Client: My target is an HdeA/HdeB family protein from Hyphomicrobiales: MPDLKALSERPNRLIARAGLVLCLLCATTAAHGAEPRLTGAGGLSCRVLDSPSKARLADGSAALQWSLGYLTGRVQSAAGERHKRFTGPDGIAAEIIAYCRAHPDRQIVDAAAEFFSP

The starting design is an 87-residue minibinder: SAVNFSGYSQEQLLRAIRDLRRAILRKKGLTEASAEDGSPDVRAALAALRYYRRKLRENANAPAAKRREVARETAQSLQDVAEFVAE

Predicted starting complex, target first:
Amino acid sequence: MPDLKALSERPNRLIARAGLVLCLLCATTAAHGAEPRLTGAGGLSCRVLDSPSKARLADGSAALQWSLGYLTGRVQSAAGERHKRFTGPDGIAAEIIAYCRAHPDRQIVDAAAEFFSP
Amino acid sequence: SAVNFSGYSQEQLLRAIRDLRRAILRKKGLTEASAEDGSPDVRAALAALRYYRRKLRENANAPAAKRREVARETAQSLQDVAEFVAE
Repeated sequence: MPDLKALSERPNRLIARAGLVLCLLCATTAAHGAEPRLTGAGGLSCRVLDSPSKARLADGSAALQWSLGYLTGRVQSAAGERHKRFTGPDGIAAEIIAYCRAHPDRQIVDAAAEFFSP
Repeated sequence: SAVNFSGYSQEQLLRAIRDLRRAILRKKGLTEASAEDGSPDVRAALAALRYYRRKLRENANAPAAKRREVARETAQSLQDVAEFVAE
């Protein structure tokens, strides 16, 4: 049984090396993809919400809900920061859609952050 | 596109907004009282119409360049809403 254990440890070392390379690739990809950027619907393209009909689709709906959470969190955590007048959920939705129609290549977070641009 | 709101005056845009709102409600089997029961896309279309109606009214006395800019933005959104109604 010593040879079986030696064979097991040899594949384990190969698996560990392959795992290390895979982990390094994942870490590199994660570092590039995870560097100060949002996870979730804020990272979606404005194309998911560039018209009212998109609001019934999963990505458009998620983008709207994410944007409402973004606005709420930013207002609550940064008291006194200037922002556009909020006209309720429907009015906010209209402004997000208007932005995304004008800037289809940008992200949902850009549309939501526009409320805080002077 | 079958509908083009380019070049509409403020009054023509306000009338188009009223007509599109009525068309949405009629086509979707909604009333003024039940408009908020619409699907997310219906509510988004109605909200776009309210937003641009307000924007037109707020800029009614703005300089001509600003009024033209608001009219262009409005016309683009009304085209999207008209296409939505046509679906």

Where do they meet?

Consultant: On a mostly helical site spanning target Pro52 to Arg56 and Asp90 to Arg101. From the binder's second helix, Ala44 and Ala45 rest on target Pro52, while Asp41 and Arg50 form salt bridges with target Arg56 and Asp90, respectively. From its third helix, Asp80 pairs with target Arg101. All structures and binding outcomes here are computed predictions, not measurements.

Client: Is complex formation favoured or disfavoured by A44L+Y51F?

Consultant: Strongly favoured, in the prediction. Binder Ala44 touches only target Pro52, whereas leucine also reaches Ala93, Ala94 and Ile97. Binder residue 51, losing its hydroxyl, moves from target Ala94 and Glu95 to Glu95 and Ala98. The pose shifts, and binder Pro40 and Asp41 leave target Ala55 and Ser53, respectively. Covering more nonpolar surface probably helps, though the mutations share the credit. Both enter the running best.

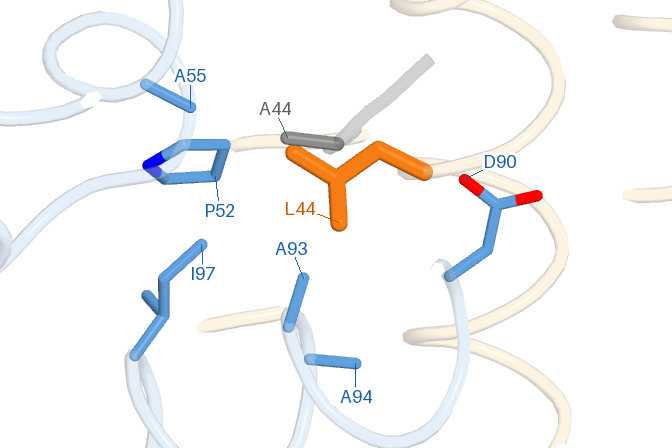
A44L beside target Pro52, Ala93, Ala94 and Ile97, with the old side chain gray, the new one orange and target residues blue. Dashes in these pictures mark polar contacts in a single prediction; a bond that most other predictions lack is treated as absent in the text.

Client: Frankly, is A47M+F51Y bad news for binding?

Consultant: Yes, predicted binding suffers greatly. In the running best, binder Ala47 lies against target Asp90, and binder Phe51 against target Glu95 and Ala98. The variant cannot be placed reliably, so its contacts are unknown. Methionine may be too long for that spot, but the restored hydroxyl could matter too.

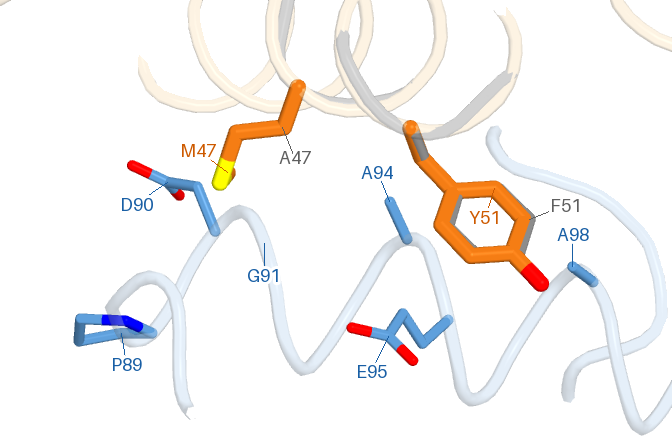
A47M+F51Y laid onto the earlier pose, near target Asp90, Ala94, Glu95 and Ala98.

Client: Would the binder bind better or worse after A47L+S77A?

Consultant: Far worse, by prediction, and no trustworthy arrangement emerges. Ser77, on the binder's third helix, only grazes target Arg101 beforehand. I therefore suspect the leucine, a greasy, branched group beside the target's charged Asp90, although neither mutation is isolated.

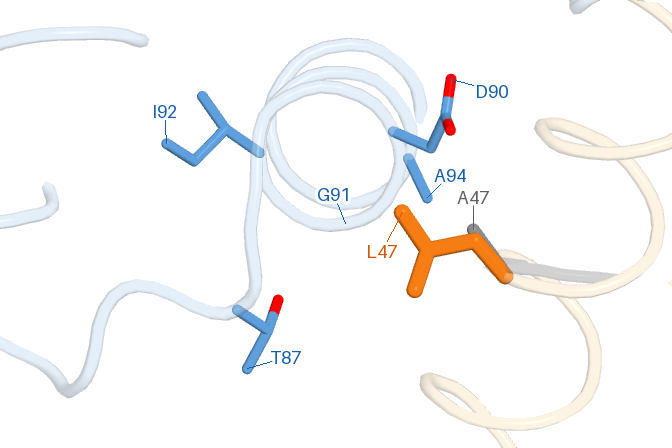
A47L laid onto the earlier pose, near target Asp90, Gly91 and Ala94.

Client: Does the A45L variant hold on to the target more tightly?

Consultant: Seemingly yes; its predicted grip tightens. Binder Ala45 has no stable contact in the running best, while leucine reaches target Pro52, whose ring plausibly suits a hydrocarbon partner. The pose shifts, and binder Arg43 stops packing against target Asp90, though a salt bridge links them. A45L joins the running best.

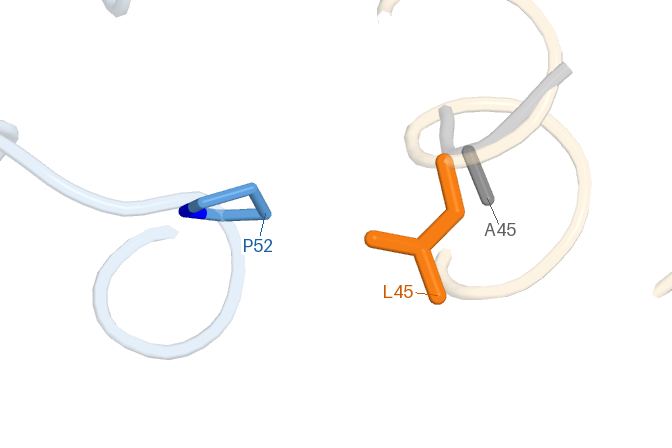
A45L beside target Pro52.

Client: What is your best estimate: does R43Q+D80L strengthen, weaken or preserve binding?

Consultant: Weakens it greatly, by this estimate. Binder Arg43 pairs with target Asp90, and binder Asp80 pairs with target Arg101 while touching Pro52. Both replacements are uncharged, and the variant finds no convincing position. Losing those salt bridges is a likely cause, but I cannot divide the blame.

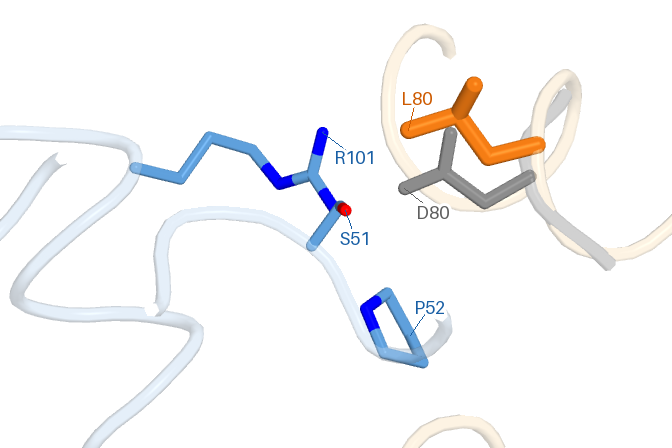
D80L laid onto the earlier pose, near target Ser51, Pro52 and Arg101.

Client: Does L44V+R54L favour or disfavour complex formation?

Consultant: It is predicted to disfavour it heavily. At binder position 44, the shorter valine keeps target Ala93 and picks up Ala55, but gives up Pro52, Ala94 and Ile97. Farther along the helix, binder Arg54 has a salt bridge to target Glu95, whereas leucine makes no lasting contact. Poorer packing and lost charge pairing may both contribute, even though binder Glu36 no longer sits near the like-charged target Asp90.

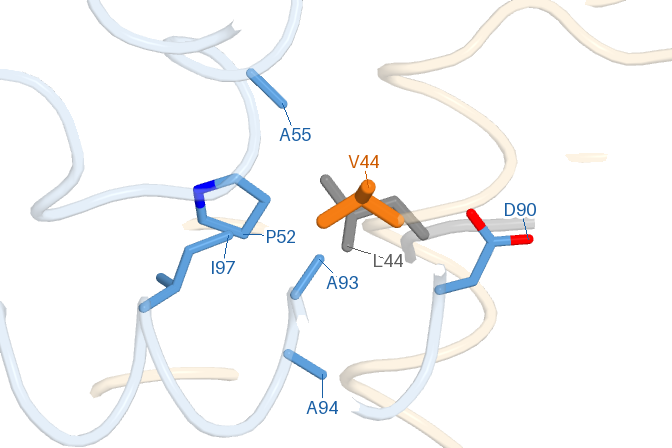
L44V among target Pro52, Ala55, Ala93, Ala94 and Ile97.

Client: Plainly put, is A47E+R54P bad news for binding?

Consultant: Yes, computed binding falls steeply, leaving no dependable picture of the complex. Glutamate at binder position 47 would put a negative charge beside target Asp90. Proline at binder position 54 removes the partner of target Glu95 and may distort the helix. Either could be responsible.

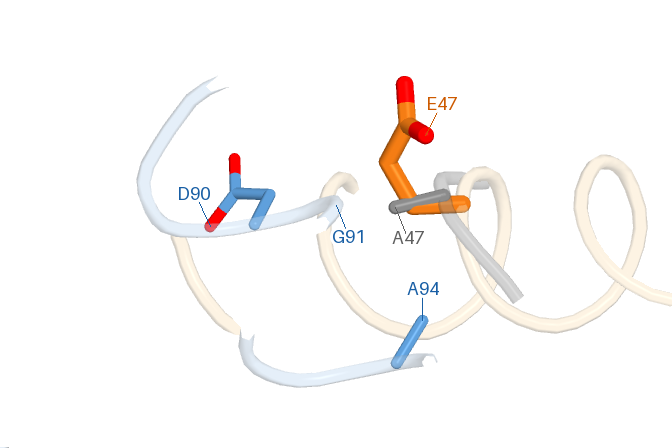
A47E near target Asp90, Gly91 and Ala94.

Client: Would binding be better or worse after E73F?

Consultant: Much worse, the prediction suggests. Glu73, on the binder's third helix, only brushes target Ala102, while phenylalanine lies against target Ala98 and Arg101. Binder Asp80 trades target Pro52 for Ser51, and binder Glu87 gains a salt bridge to target Arg56. These contacts do not explain the loss.

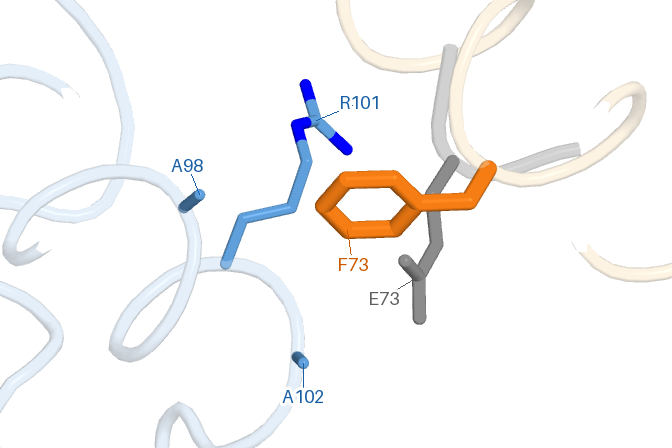
E73F beside target Ala98, Arg101 and Ala102.

Client: Does the A47H+Q76Y variant grip the target more tightly?

Consultant: Seemingly not; its modelled grip loosens sharply. Binder Ala47 and Gln76 sit against target Asp90 and Arg101, respectively, and with rings at both positions the binder's placement becomes uncertain. Crowding at either spot is plausible.

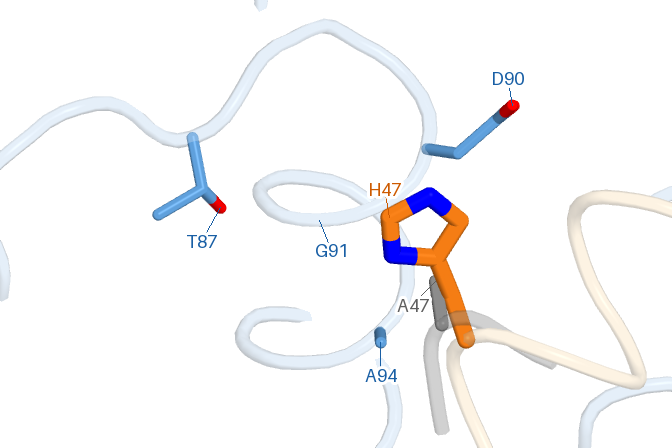
A47H near target Thr87, Asp90, Gly91 and Ala94.

Client: Could you estimate whether R43Y+E73F strengthens, weakens or preserves binding?

Consultant: Weakens it severely, by this estimate, with no reliable new contacts to inspect. Tyrosine cannot reproduce the salt bridge from binder Arg43 to target Asp90. However, E73F, near target Ala102, is already costly alone, so this says little about R43Y itself.

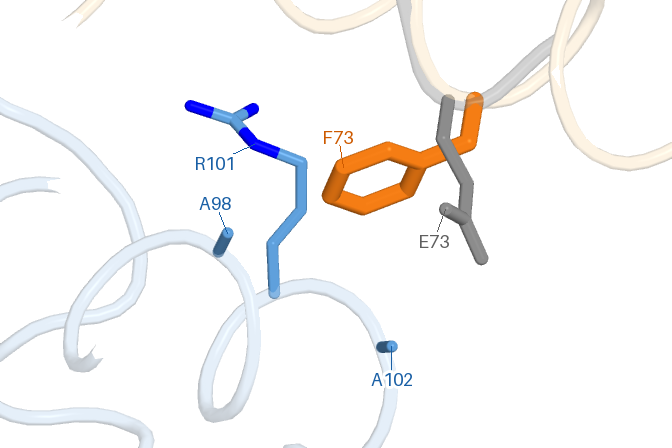
E73F laid onto the earlier pose, near target Ala98, Arg101 and Ala102.

Client: Is complex formation favoured or disfavoured by F51W?

Consultant: Disfavoured, as computed. Tryptophan at binder position 51 keeps phenylalanine's packing against target Glu95 and Ala98, and adds a hydrogen bond to Glu95. The contacts show no obvious penalty; perhaps the larger ring fits less comfortably. An added hydrogen bond need not pay, since both partners must give up bonds to water.

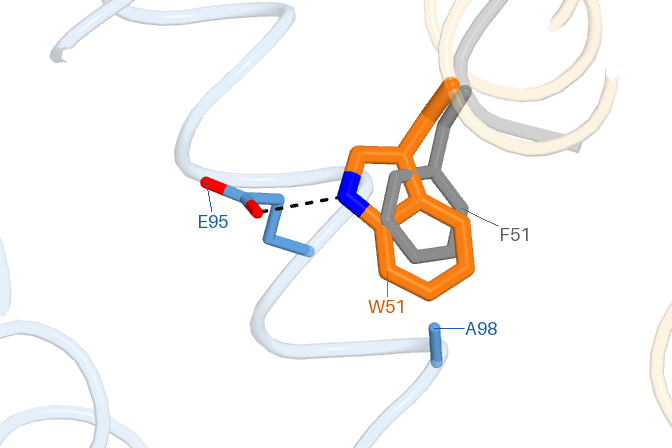
F51W beside target Glu95 and Ala98.

Client: Honestly, is L44F+Q76H bad news for binding?

Consultant: Yes, binding is expected to suffer badly, and the variant has no well-defined position. Binder Leu44 nestles among target Pro52, Ala93, Ala94 and Ile97, where a rigid phenyl ring may not fit. Histidine also replaces binder Gln76 against target Arg101, so the cause remains open.

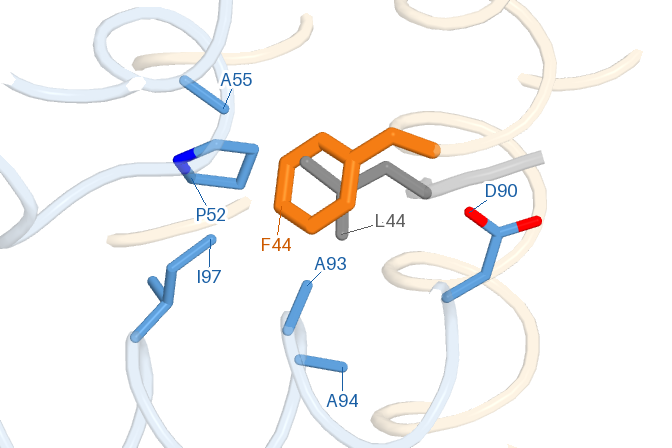
L44F among target Pro52, Ala93, Ala94 and Ile97.

Client: Would the binder bind better or worse after L44W?

Consultant: Far worse, according to the prediction. Binder Leu44's packing between target Pro52 and the helix bearing Ala93 gives way to an unresolved interface. This mutation comes alone, which supports the inference that the space cannot take a large aromatic side chain.

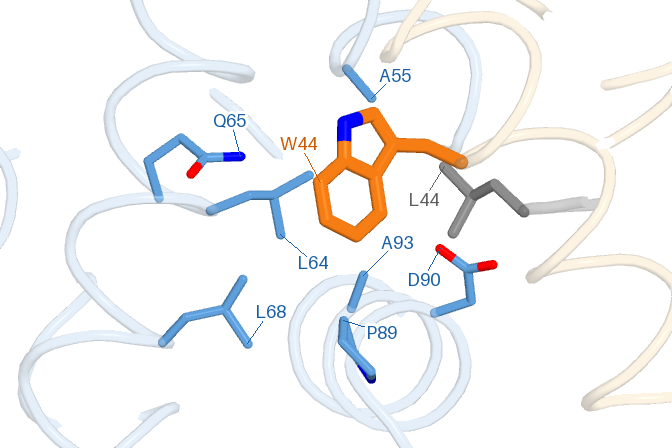
L44W shown with target Ala55, Leu64, Leu68, Pro89 and Ala93.

Client: Does the R54P variant hold the target more tightly?

Consultant: Seemingly not; its predicted hold is much looser. Binder Arg54's salt bridge to target Glu95 disappears, and proline makes no consistent contact. Proline also lacks the backbone hydrogen that a helix uses for hydrogen bonding, so lost charge pairing, helix strain or both could be at work.

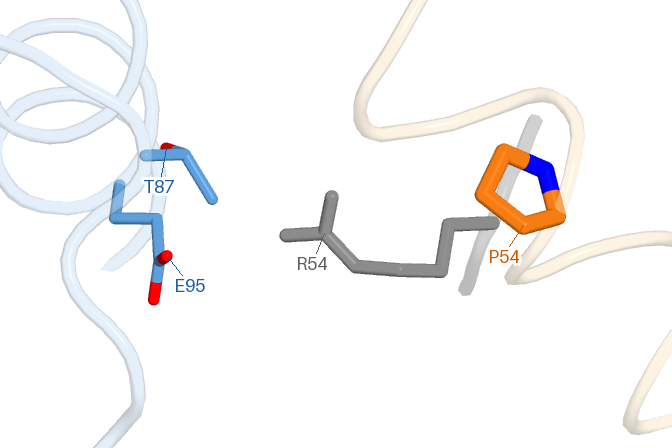
R54P shown with target Thr87 and Glu95.

Client: By your best estimate, does D80Y strengthen, weaken or preserve binding?

Consultant: It is predicted to weaken it greatly. Binder Asp80 touches target Pro52 and pairs with Arg101, while the tyrosine variant cannot be positioned with confidence. Like the earlier variant containing D80L, it swaps a small acid for a bulkier neutral group, suggesting that charge or compactness matters here.

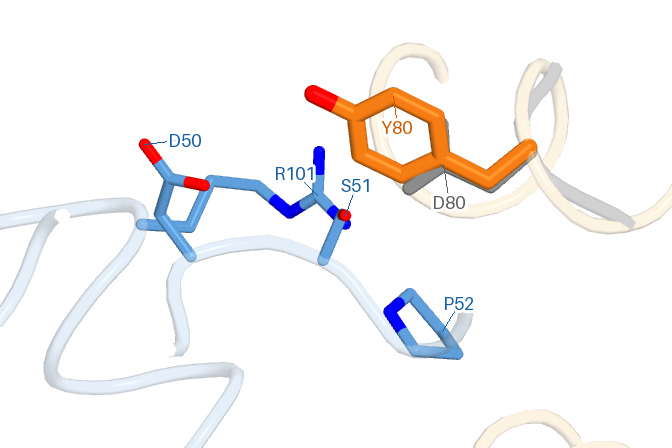
D80Y laid onto the earlier pose, near target Ser51, Pro52 and Arg101.

Client: Is complex formation favoured or disfavoured by L44V alone?

Consultant: Strongly disfavoured, in the prediction. Binder Val44 touches target Pro52, Ala55 and Ala93, but misses Ala94 and Ile97, which leucine reaches. The loss thus occurs even with binder Arg54 intact. Valine seems too short, and its branching next to the backbone also suits helices less well.

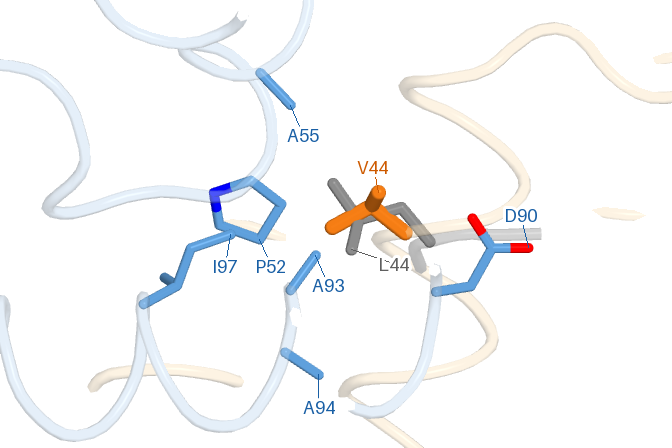
L44V beside target Pro52, Ala55, Ala93, Ala94 and Ile97.

Client: Frankly, is T31S+Q76S bad news for binding?

Consultant: No, it's neutral news: predicted binding is about the same. Binder residue 31 lies in a loop and makes no regular target contact either way. At binder position 76, glutamine's packing against target Arg101 becomes a hydrogen bond from serine, possibly an even trade. Neither mutation is carried forward.

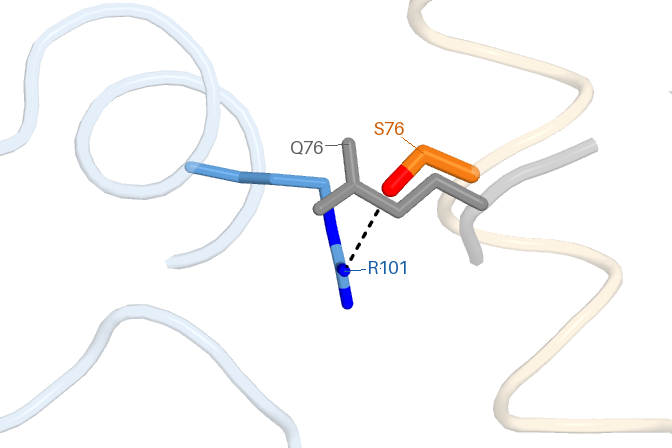
Q76S beside target Arg101.

Client: Would binding be better or worse after F51R?

Consultant: Much worse, as modelled. Arginine at binder position 51 still touches target Glu95 and Ala98, adds Ala94 and forms a salt bridge with Glu95. The contacts alone do not account for the drop. Partly burying a charge may cost more than the pairing returns; with F51W, this points to a preference for a plain nonpolar ring.

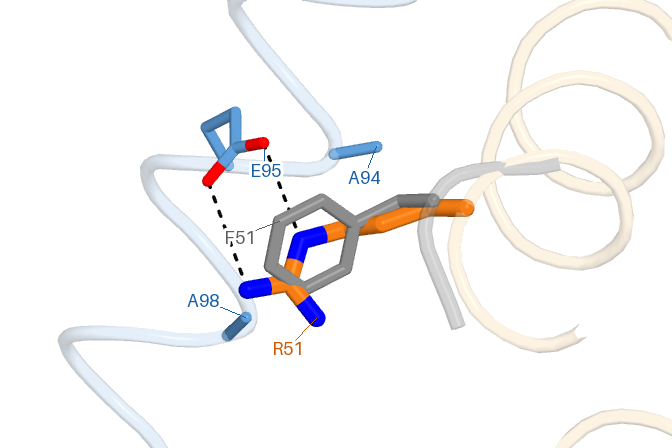
F51R beside target Ala94, Glu95 and Ala98.

Client: Does the A48Y variant hold on to the target more tightly?

Consultant: Seemingly yes; its computed grip is firmer. Binder Ala48 hardly reaches target Ala94, whereas tyrosine spreads across Pro52, Ala94, Ile97 and Ala98. Binder Phe84 also meets target Ser53, while binder Asp80 leaves target Pro52. The ring probably fills space that alanine leaves open over a nonpolar surface. A48Y joins the running best.

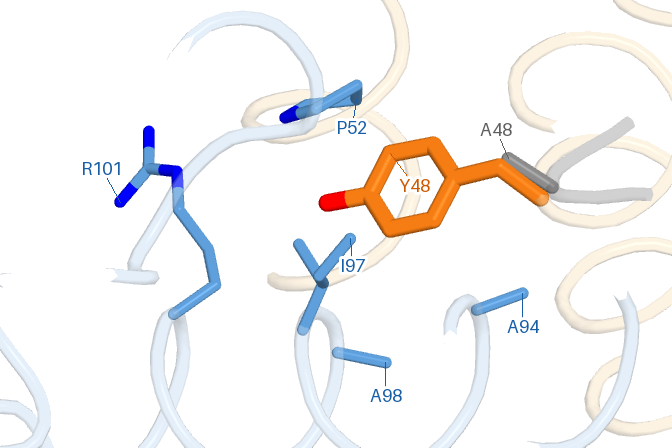
A48Y among target Pro52, Ala94, Ile97, Ala98 and Arg101.

Client: Which design ranks highest overall?

Consultant: A44L+A45L+A48Y+Y51F, which is predicted to bind far better than the start and has a confidently modelled interface. Its sequence is: SAVNFSGYSQEQLLRAIRDLRRAILRKKGLTEASAEDGSPDVRLLLAYLRFYRRKLRENANAPAAKRREVARETAQSLQDVAEFVAE

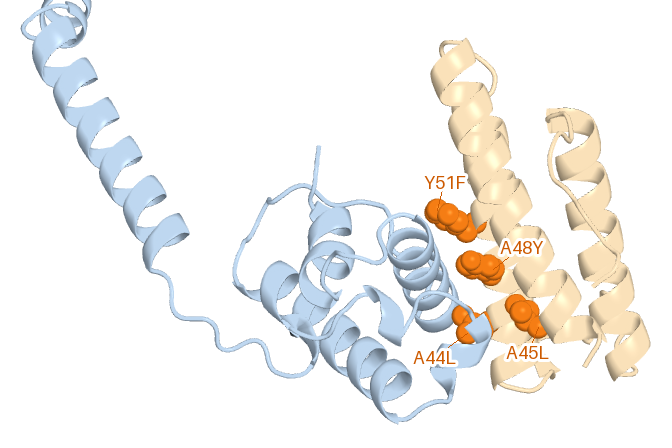
The whole final complex, with the target pale blue, the binder pale orange and side chains that differ from the start as orange spheres.

Client: So what does this target want from a binder?

Consultant: The predictions favour a helix that covers the nonpolar patch of target Pro52, Ala93, Ala94, Ile97 and Ala98. On the binder, that means leucines at 44 and 45, tyrosine at 48 and phenylalanine at 51, with Tyr52 also touching target Ala98. Around this core they favour complementary charges: binder Asp41, Arg43, Arg54 and Asp80 facing target Arg56, Asp90, Glu95 and Arg101, respectively. Of these, only binder Arg54 and Asp80 have support from single mutations.

On the binder, the predictions argue against valine or tryptophan at 44, tryptophan or arginine at 51, proline at 54, phenylalanine at 73 and tyrosine at 80. Keeping binder position 47 small also looks prudent, although every larger residue tried there comes with another mutation. Added bulk is favoured where it reaches uncovered nonpolar surface, provided it fits and leaves the surrounding salt bridges in place.